Single replacements in a nanobody designed against a Halosimplex DUF7344 protein

The target was a DUF7344 domain-containing protein from Halosimplex, represented by this sequence: MTVDDEDELDTAFELLADRRRRAVVEFLRAAPRGALELPALVDAVATECEADPDALASSLHHRHLPKLDDAGVVEFDREEGVVSYDSHPLVERCLDVAQSYRSDQWMHRSSKSD

The starting binder was a nanobody, numbered here straight along its chain rather than by an antibody scheme: QVQLVETGGGLVQPGGSLKLSCAASGSTSGIFAMGWYRQAPGKQRELVATMIGGRIIFSEDSVKGRFTISRDNAKNTVYLQMNSLKPEDTAVYYCNAQVYRGGVSDYWGQGTQVTVSS

Backbone model:
């Protein structure tokens, strides 16, 4: 493992350390043609993260989407107001692991709570 | 964990109309998208229309002008109003729900047949 590999890994973990950024990538991966208009993305993420939609729209527009765009995970077209997922194998693997962990926790919680 | 039941399919003449309904039940918290796909004989399943976060996505402009999708959130039910039906709309129409719980899972109904024939 080289220094460049460690930097790439650090970047992926930093990108995914925020639940809003994880949700963004997951919703885009599932969207038809891998893309959503910004208002649709905001509504989906705000609902999932129980966030105020106006505050979320501002933080996605000015902070989270630029960060994902700079890393090559999404393409944010500000003029058309569209966000697209760009395939990113490392981020995808990390999200798959996270999904597997959450699925196990959901199953354990459902069997104990219900 | 989510069950989807489609209704409203049938046989109609060209130019006719049908309204499809899909009711979601079970563990419906976390549903963020509901919509319709269709599969014609010998073809792959394709998007017709879906609602994500209150927004509507259609497969193409010709469907957009003839079909209307709507949702009753209180009933967890999505509707597809299909007008000016053509023989090429003949397919099995499937309801889809997407649920977010640390990732997106797809749930599918059993499908309802729509046949447009003179």
């Amino acid at each position: 493992m080289t220094v460049d590999d460690e930097d790439e890994l650090d970047t992926a973990f930093e990108l995914l350390a925020d639940r809003r950024r994880r949700a963004v990538v997951e919703f885009l991966r599932a969207a038809p043609r891998g893309a959503l208009e910004l208002p649709a993305l905001v509504d989906a993420v705000a609902t999932e993260c129980e966030a105020d939609p106006d505050a979320l729209a501002s933080s996605l527009h000015h902070r989270h989407l630029p960060k994902l765009d700079d890393a090559g995970v999404v393409e944010f077209d500000r003029e058309e107001g569209v966000v697209s997922y760009d395939s990113h194998p490392l981020v995808e693997r990390c999200l798959d692991v996270a999904q597997s962990y959450r699925s196990d926790q959901w199953m354990h919680r459902s069997s104990k709570s219900d | 964990q989510v069950q989807l039941v489609e209704t409203g399919g049938g046989l109609v003449q060209p130019g006719g109309s049908l309204k499809l309904s899909c009711a979601a039940s079970g563990s419906t918290s976390g549903i963020f998208a509901m919509g319709w796909y269709r599969q014609a004989p010998g073809k792959q399943r394709e998007l017709v229309a879906t609602m994500i976060g209150g927004r509507i996505i259609f497969s193409e402009d010709s469907v957009k002008g003839r079909f209307t999708i709507s949702r009753d959130n209180a009933k967890n039910t999505v509707y597809l109003q299909m007008n000016s039906l053509k023989p090429e709309d003949t397919a099995v129409y499937y309801c889809n729900a997407q649920v977010y719980r640390g990732g997106v899972s797809d749930y599918w109904g059993q499908g309802t047949q729509v046949t447009v024939s003179s």

Every structure and outcome described here came from computational prediction, and no affinity was measured.

The first mutant carried G102P in CDR3 of the binder, and the verdict was reduced predicted binding. Neither the starting design, which served as the parent, nor the mutant could be placed on the target with confidence, so there were no contacts to compare. Proline restricts the backbone and lacks an amide hydrogen, whereas glycine permits many conformations. The loop may have needed that freedom. The replacement was discarded.

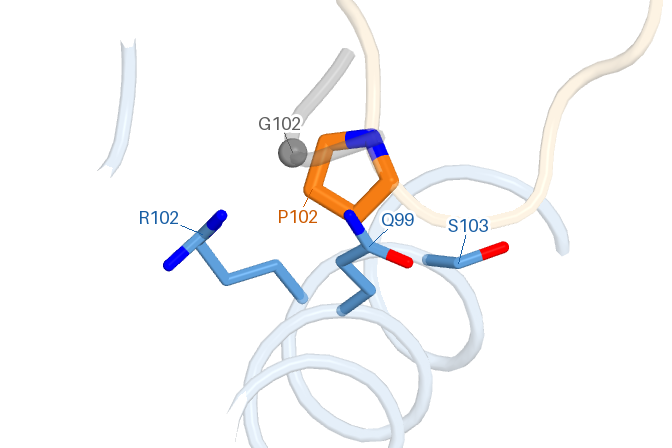
Binder replacement G102P near target Q99, R102 and S103, with the old side chain in gray, the new one in orange and the target residues in blue. Each close-up shows one of several predicted models, with close polar atoms joined by dashes; the text counts only contacts that most of the models share.

F32Y, in CDR1, was evaluated for its effect on predicted binding, and the call was neutral. The replacement kept the aromatic ring and added a hydroxyl group at its tip. The position of the nanobody on the target remained uncertain with either residue, so the models could not show what surrounded the ring. The parent was retained.

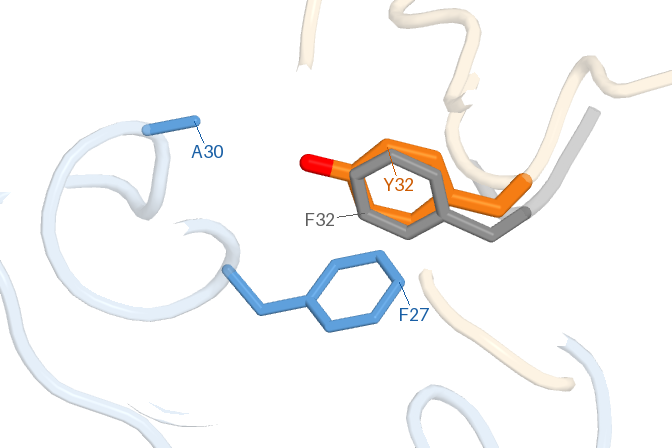
Binder replacement F32Y, shown with target F27 and A30.

Predicted affinity for the S59N mutant stayed about the same. This CDR2 replacement exchanged a small hydroxyl side chain for a somewhat larger amide, both polar and uncharged. Once again neither design had a reliable binding geometry, and the replacement was not kept.

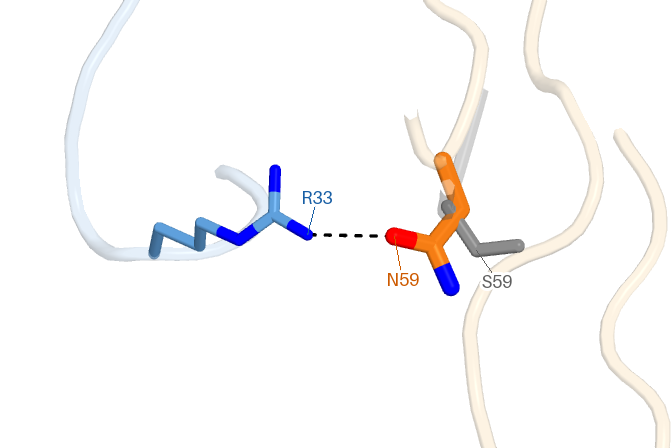
Binder replacement S59N, shown with target R33.

The verdict on Y100H, in CDR3, was weaker predicted binding. Histidine offers a smaller and more polar ring than tyrosine, with less surface to bury against a partner. That difference might have mattered, but with both complexes poorly defined the loss could not be traced to a contact. The binder kept Y100.

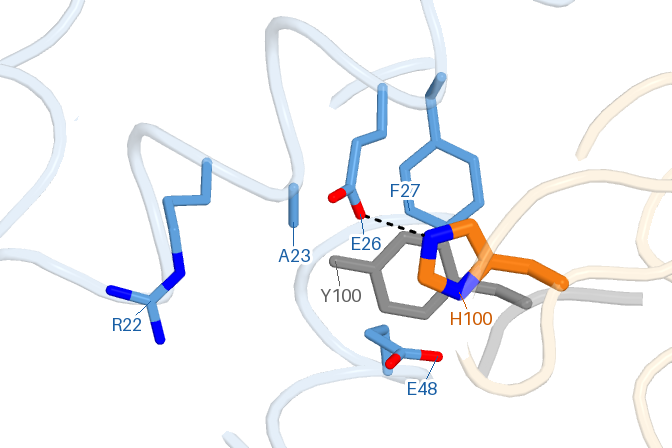
Binder replacement Y100H, shown with target R22, A23, E26, F27 and E48.

G103N, also in CDR3, was evaluated next, and the predicted effect was favorable. Whereas the parent had no dependable placement, the mutant settled onto the target with its N103 resting against Q99, a residue in one of the target's helices. Glycine has no side chain to offer such a surface, so the asparagine plausibly supplied a foothold, and it may also have made the loop less mobile. The mutant became the new parent.

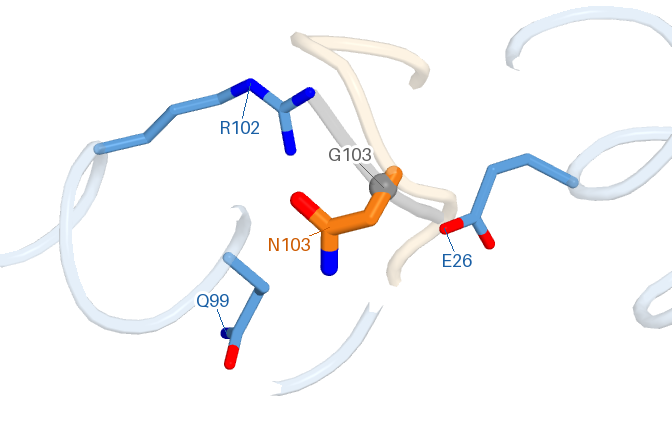
Binder replacement G103N, shown with target E26, Q99 and R102.

F32Y was then made in the parent containing N103, and predicted affinity went up. Binder F32 had packed against target F27, and Y32 did the same, preserving a contact between two aromatic side chains. No new partner appeared for the hydroxyl, so the contacts did not explain the gain. The same replacement had been neutral in the starting design, which suggested that its value emerged only once the nanobody had a defined place on the target. Y32 was carried forward with N103.

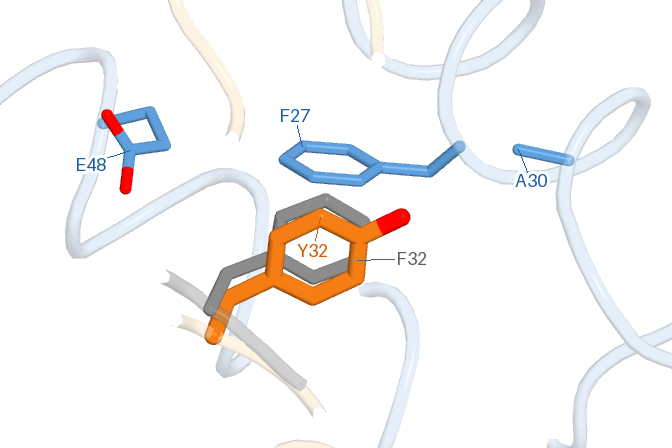
Binder replacement F32Y, shown with target F27, A30 and E48.

The verdict on G102Q was a large reduction in predicted binding. In the parent, binder G102 formed a backbone hydrogen bond with target R102 (the shared number is a coincidence). With glutamine in its place, the complex could no longer be modelled with confidence. A backbone contact requires the main chain to approach closely and in a suitable orientation, and an added side chain could have interfered with either requirement. This reading also fitted the earlier result with proline. Glycine was retained.

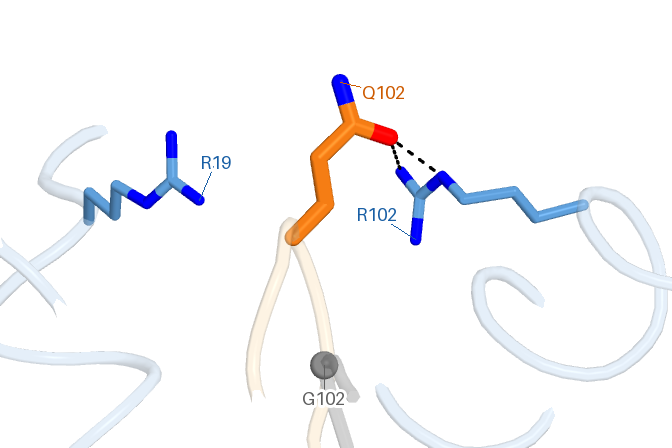
Binder replacement G102Q, shown with target R19 and R102.

I57F, in CDR2, was evaluated against the same parent, and the prediction was strongly unfavorable. Binder I57 had only grazed L36, on a strand of the target, and the mutant lost its well-defined placement altogether. A marginal contact can look like room for a larger hydrophobic residue, but a broad, rigid ring needs a differently shaped space from a branched aliphatic chain. Poor fit was one possible cause, although the light original contact did not account for so large an effect. The binder kept I57.

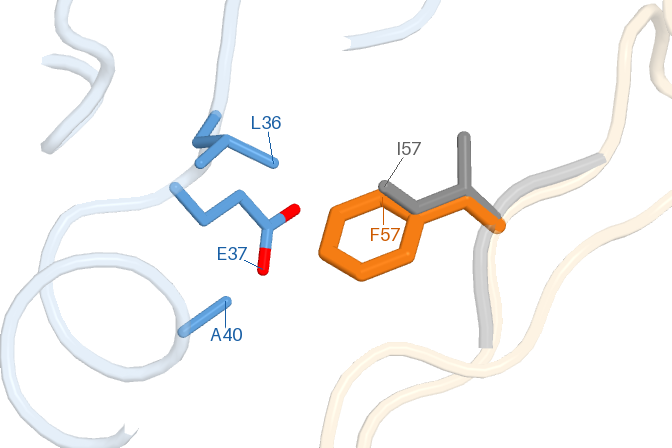
Binder replacement I57F, with the mutant laid onto the parent's pose and target L36, E37 and A40 drawn.

Predicted affinity for the Y100F mutant fell sharply. In the parent, this CDR3 tyrosine lay against target A23, E26, F27 and E48, a helical patch that combined nonpolar surface with acidic side chains. Removing only the hydroxyl left the nanobody without a reliable position on the target. Tyrosine suits such a mixed site because its ring can cover the nonpolar part while its tip remains compatible with polar neighbors. Phenylalanine lacked the polar tip, and the histidine tried earlier lacked the size, so both features may have been needed. Y100 stayed in the parent.

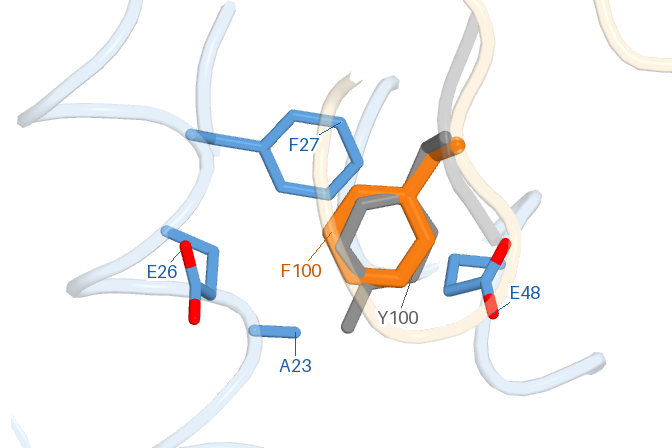
Binder replacement Y100F, shown with target A23, E26, F27 and E48.

The verdict on F58Y, in CDR2, was essentially unchanged predicted binding. Binder F58 brushed R33 in a loop of the target, while Y58 made no consistent contact with the target at all. The original interaction had apparently contributed little in this parent, and the hydroxyl found nothing to replace it. The replacement was not adopted.

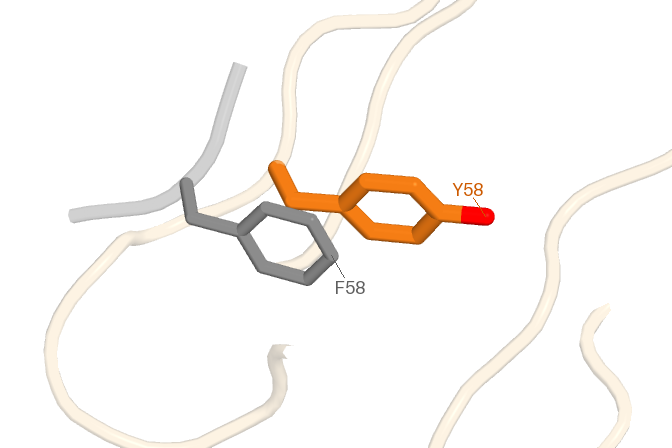
Binder replacement F58Y, with no target residue close enough to be drawn.

G102Y was evaluated for its effect on modelled binding, and the call was strongly unfavorable. The parent's backbone hydrogen bond from this CDR3 position to target R102 gave way to a complex with no trustworthy geometry. An aromatic ring can stack against arginine, but that possibility did not compensate for the loss of glycine. Since tyrosine fared much as glutamine had, the problem seemed to lie in having a side chain here at all. The parent was unchanged.

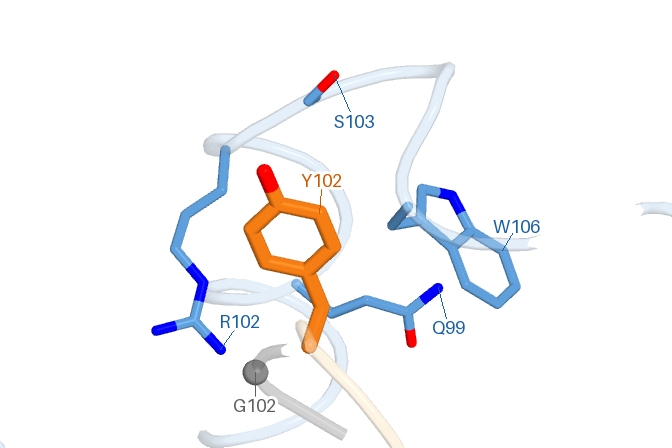
Binder replacement G102Y, shown with target Q99, R102, S103 and W106.

Predicted affinity for the G102E mutant also dropped steeply. On charge alone, glutamate might have been expected to pair with target R102, the arginine that the binder's glycine engaged through a backbone hydrogen bond. Instead, no convincing complex was obtained. A complementary charge is useful only if the loop can present it without losing its own fit, and that condition was probably not met. The replacement was rejected.

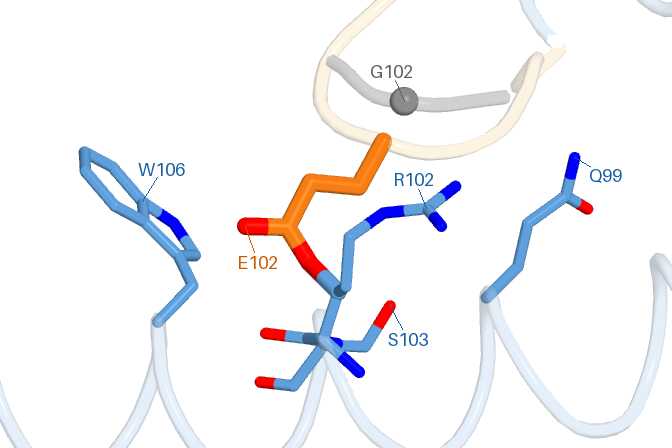
Binder replacement G102E, shown with target Q99, R102, S103 and W106.

The verdict on N103F was improved predicted binding. Binder N103 had packed against target Q99, and F103 kept that partner. Although glutamine is polar, its methylene groups and flat amide provide a surface on which a ring can lie. The progression from glycine to asparagine to phenylalanine suggested that this CDR3 position benefited from covering more of the target's helix and did not require a polar side chain. It thus behaved quite differently from the adjacent G102. F103 joined Y32 in the new parent.

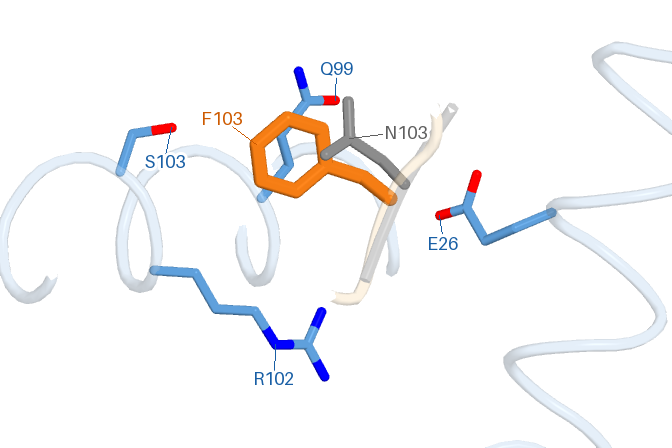
Binder replacement N103F, shown with target E26, Q99, R102 and S103.

F58Y was evaluated again, now in the parent containing F103, and the predicted effect was neutral. As before, the phenylalanine made only a glancing contact with target R33, and the tyrosine had no persistent partner. The change in CDR3 had evidently created no use for a hydroxyl at this CDR2 position, and F58 was left in place.

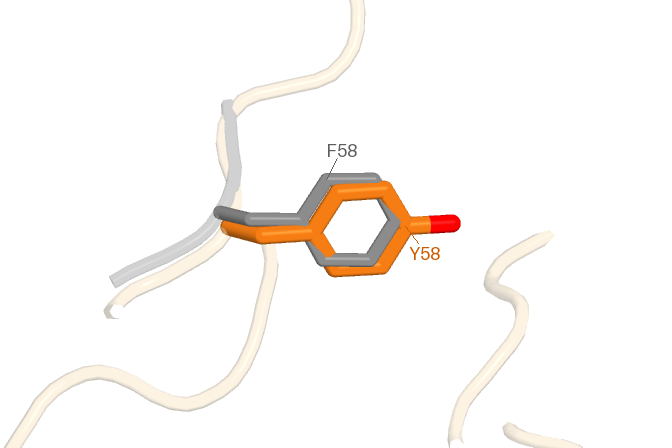
Binder replacement F58Y, drawn without target residues because none lay close enough.

Predicted affinity went down when Y100F was repeated in this parent, though less severely than before. This time the mutant remained seated on the target, and its F100 packed against A23, E26, F27 and E48, just as the tyrosine had. F103 may have helped hold the complex together. Because the ring kept the same neighbors, the comparison pointed to the hydroxyl as the useful feature, perhaps through its compatibility with the two glutamates. No specific hydrogen bond was identified, so this remained an inference. Tyrosine was again retained.

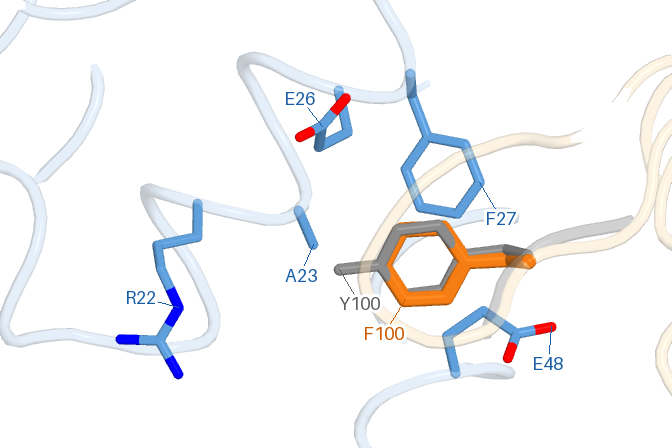
Binder replacement Y100F, shown with target R22, A23, E26, F27 and E48.

The verdict on G102R was greatly reduced predicted binding. The parent still had its backbone hydrogen bond between binder G102 and target R102, whereas the mutant could not be positioned reliably. Repulsion between two arginines might have contributed, but it could not explain why acidic, neutral, aromatic and cyclic replacements had also fared poorly. The simpler interpretation was that the loop needed the small size or backbone freedom of glycine, which was kept.

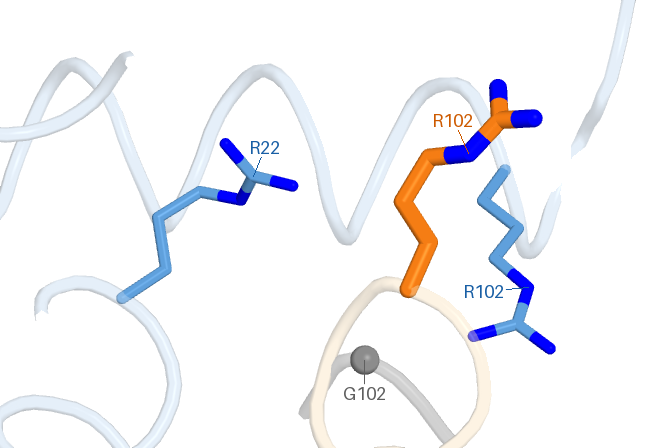
Binder replacement G102R, shown with target R22 and R102.

R55Y, in CDR2, was evaluated for its effect on predicted binding, and the call was favorable. Binder R55 had packed against target P39 and A40 and formed a salt bridge with D43. Y55 gave up the charge pair but lay against all three of these helical residues. Elsewhere, binder I52 gained contacts with target A40 and A44, and binder I57 gained one with target P32, while a hydrogen bond from binder Q98 to the backbone of target A30 was lost. The ring probably suited the proline and alanine surface and let CDR2 settle more closely, so that broader packing outweighed the two lost polar interactions. The replacement was kept.

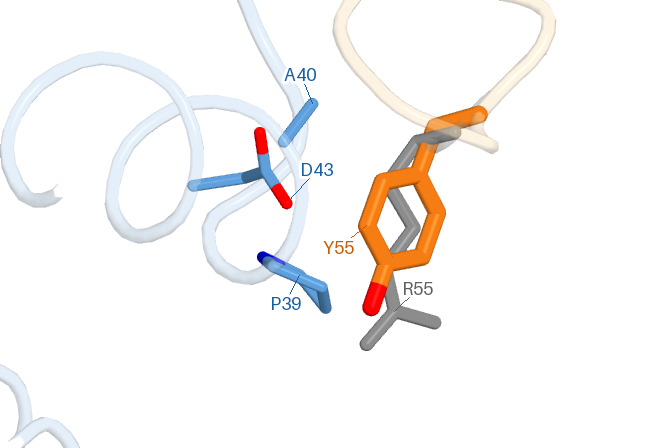
Binder replacement R55Y, shown with target P39, A40 and D43.

This mutant was the best design of the series. It differed from the start by F32Y + R55Y + G103F, with position 103 having passed through asparagine. Its predicted binding was far better than that of the starting nanobody, and its interface was modelled with confidence.

Its sequence was: QVQLVETGGGLVQPGGSLKLSCAASGSTSGIYAMGWYRQAPGKQRELVATMIGGYIIFSEDSVKGRFTISRDNAKNTVYLQMNSLKPEDTAVYYCNAQVYRGFVSDYWGQGTQVTVSS

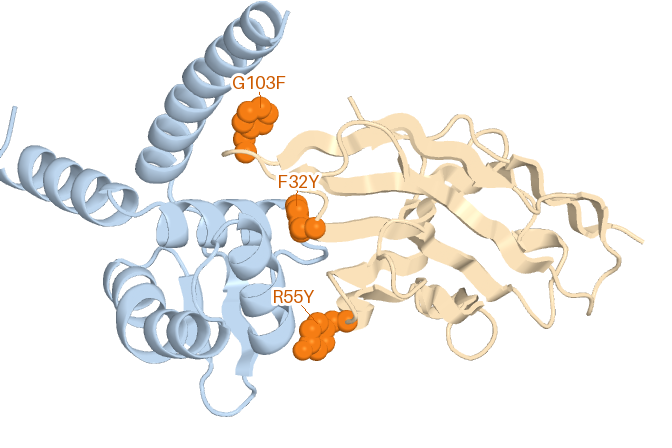
The whole final complex, with the target in pale blue, the binder in pale orange and the side chains that differ from the start as orange spheres.

Taken together, the predictions favored a binder that covered the target's largely helical surface with aromatic and aliphatic side chains. In CDR3, they favored tyrosine at position 100 against target A23, E26, F27 and E48, glycine at 102 near target R102, and phenylalanine at 103 against target Q99 and R102. They also favored tyrosine at CDR1 position 32 against target F27, and tyrosine rather than arginine at CDR2 position 55 against target P39, A40 and D43. Binder I52 covered target L36, A40 and A44, while I57 met target P32 and L36 and was better left as isoleucine than enlarged to phenylalanine. Binder F58 packed against target P32 and R33 in the final model, although tyrosine had served about equally well in earlier parents. The remaining contacts joined the binder's framework L47 to target P32, its R101 to target W106, and its V104 to target E26 and A30, but these positions, like I52, were never varied.

The predictions argued against replacing binder G102, exchanging Y100 for histidine or phenylalanine, or putting a bulky ring at position 57. On this target, they favored close packing over charge pairing in both places where the two could be compared, at binder positions 55 and 102.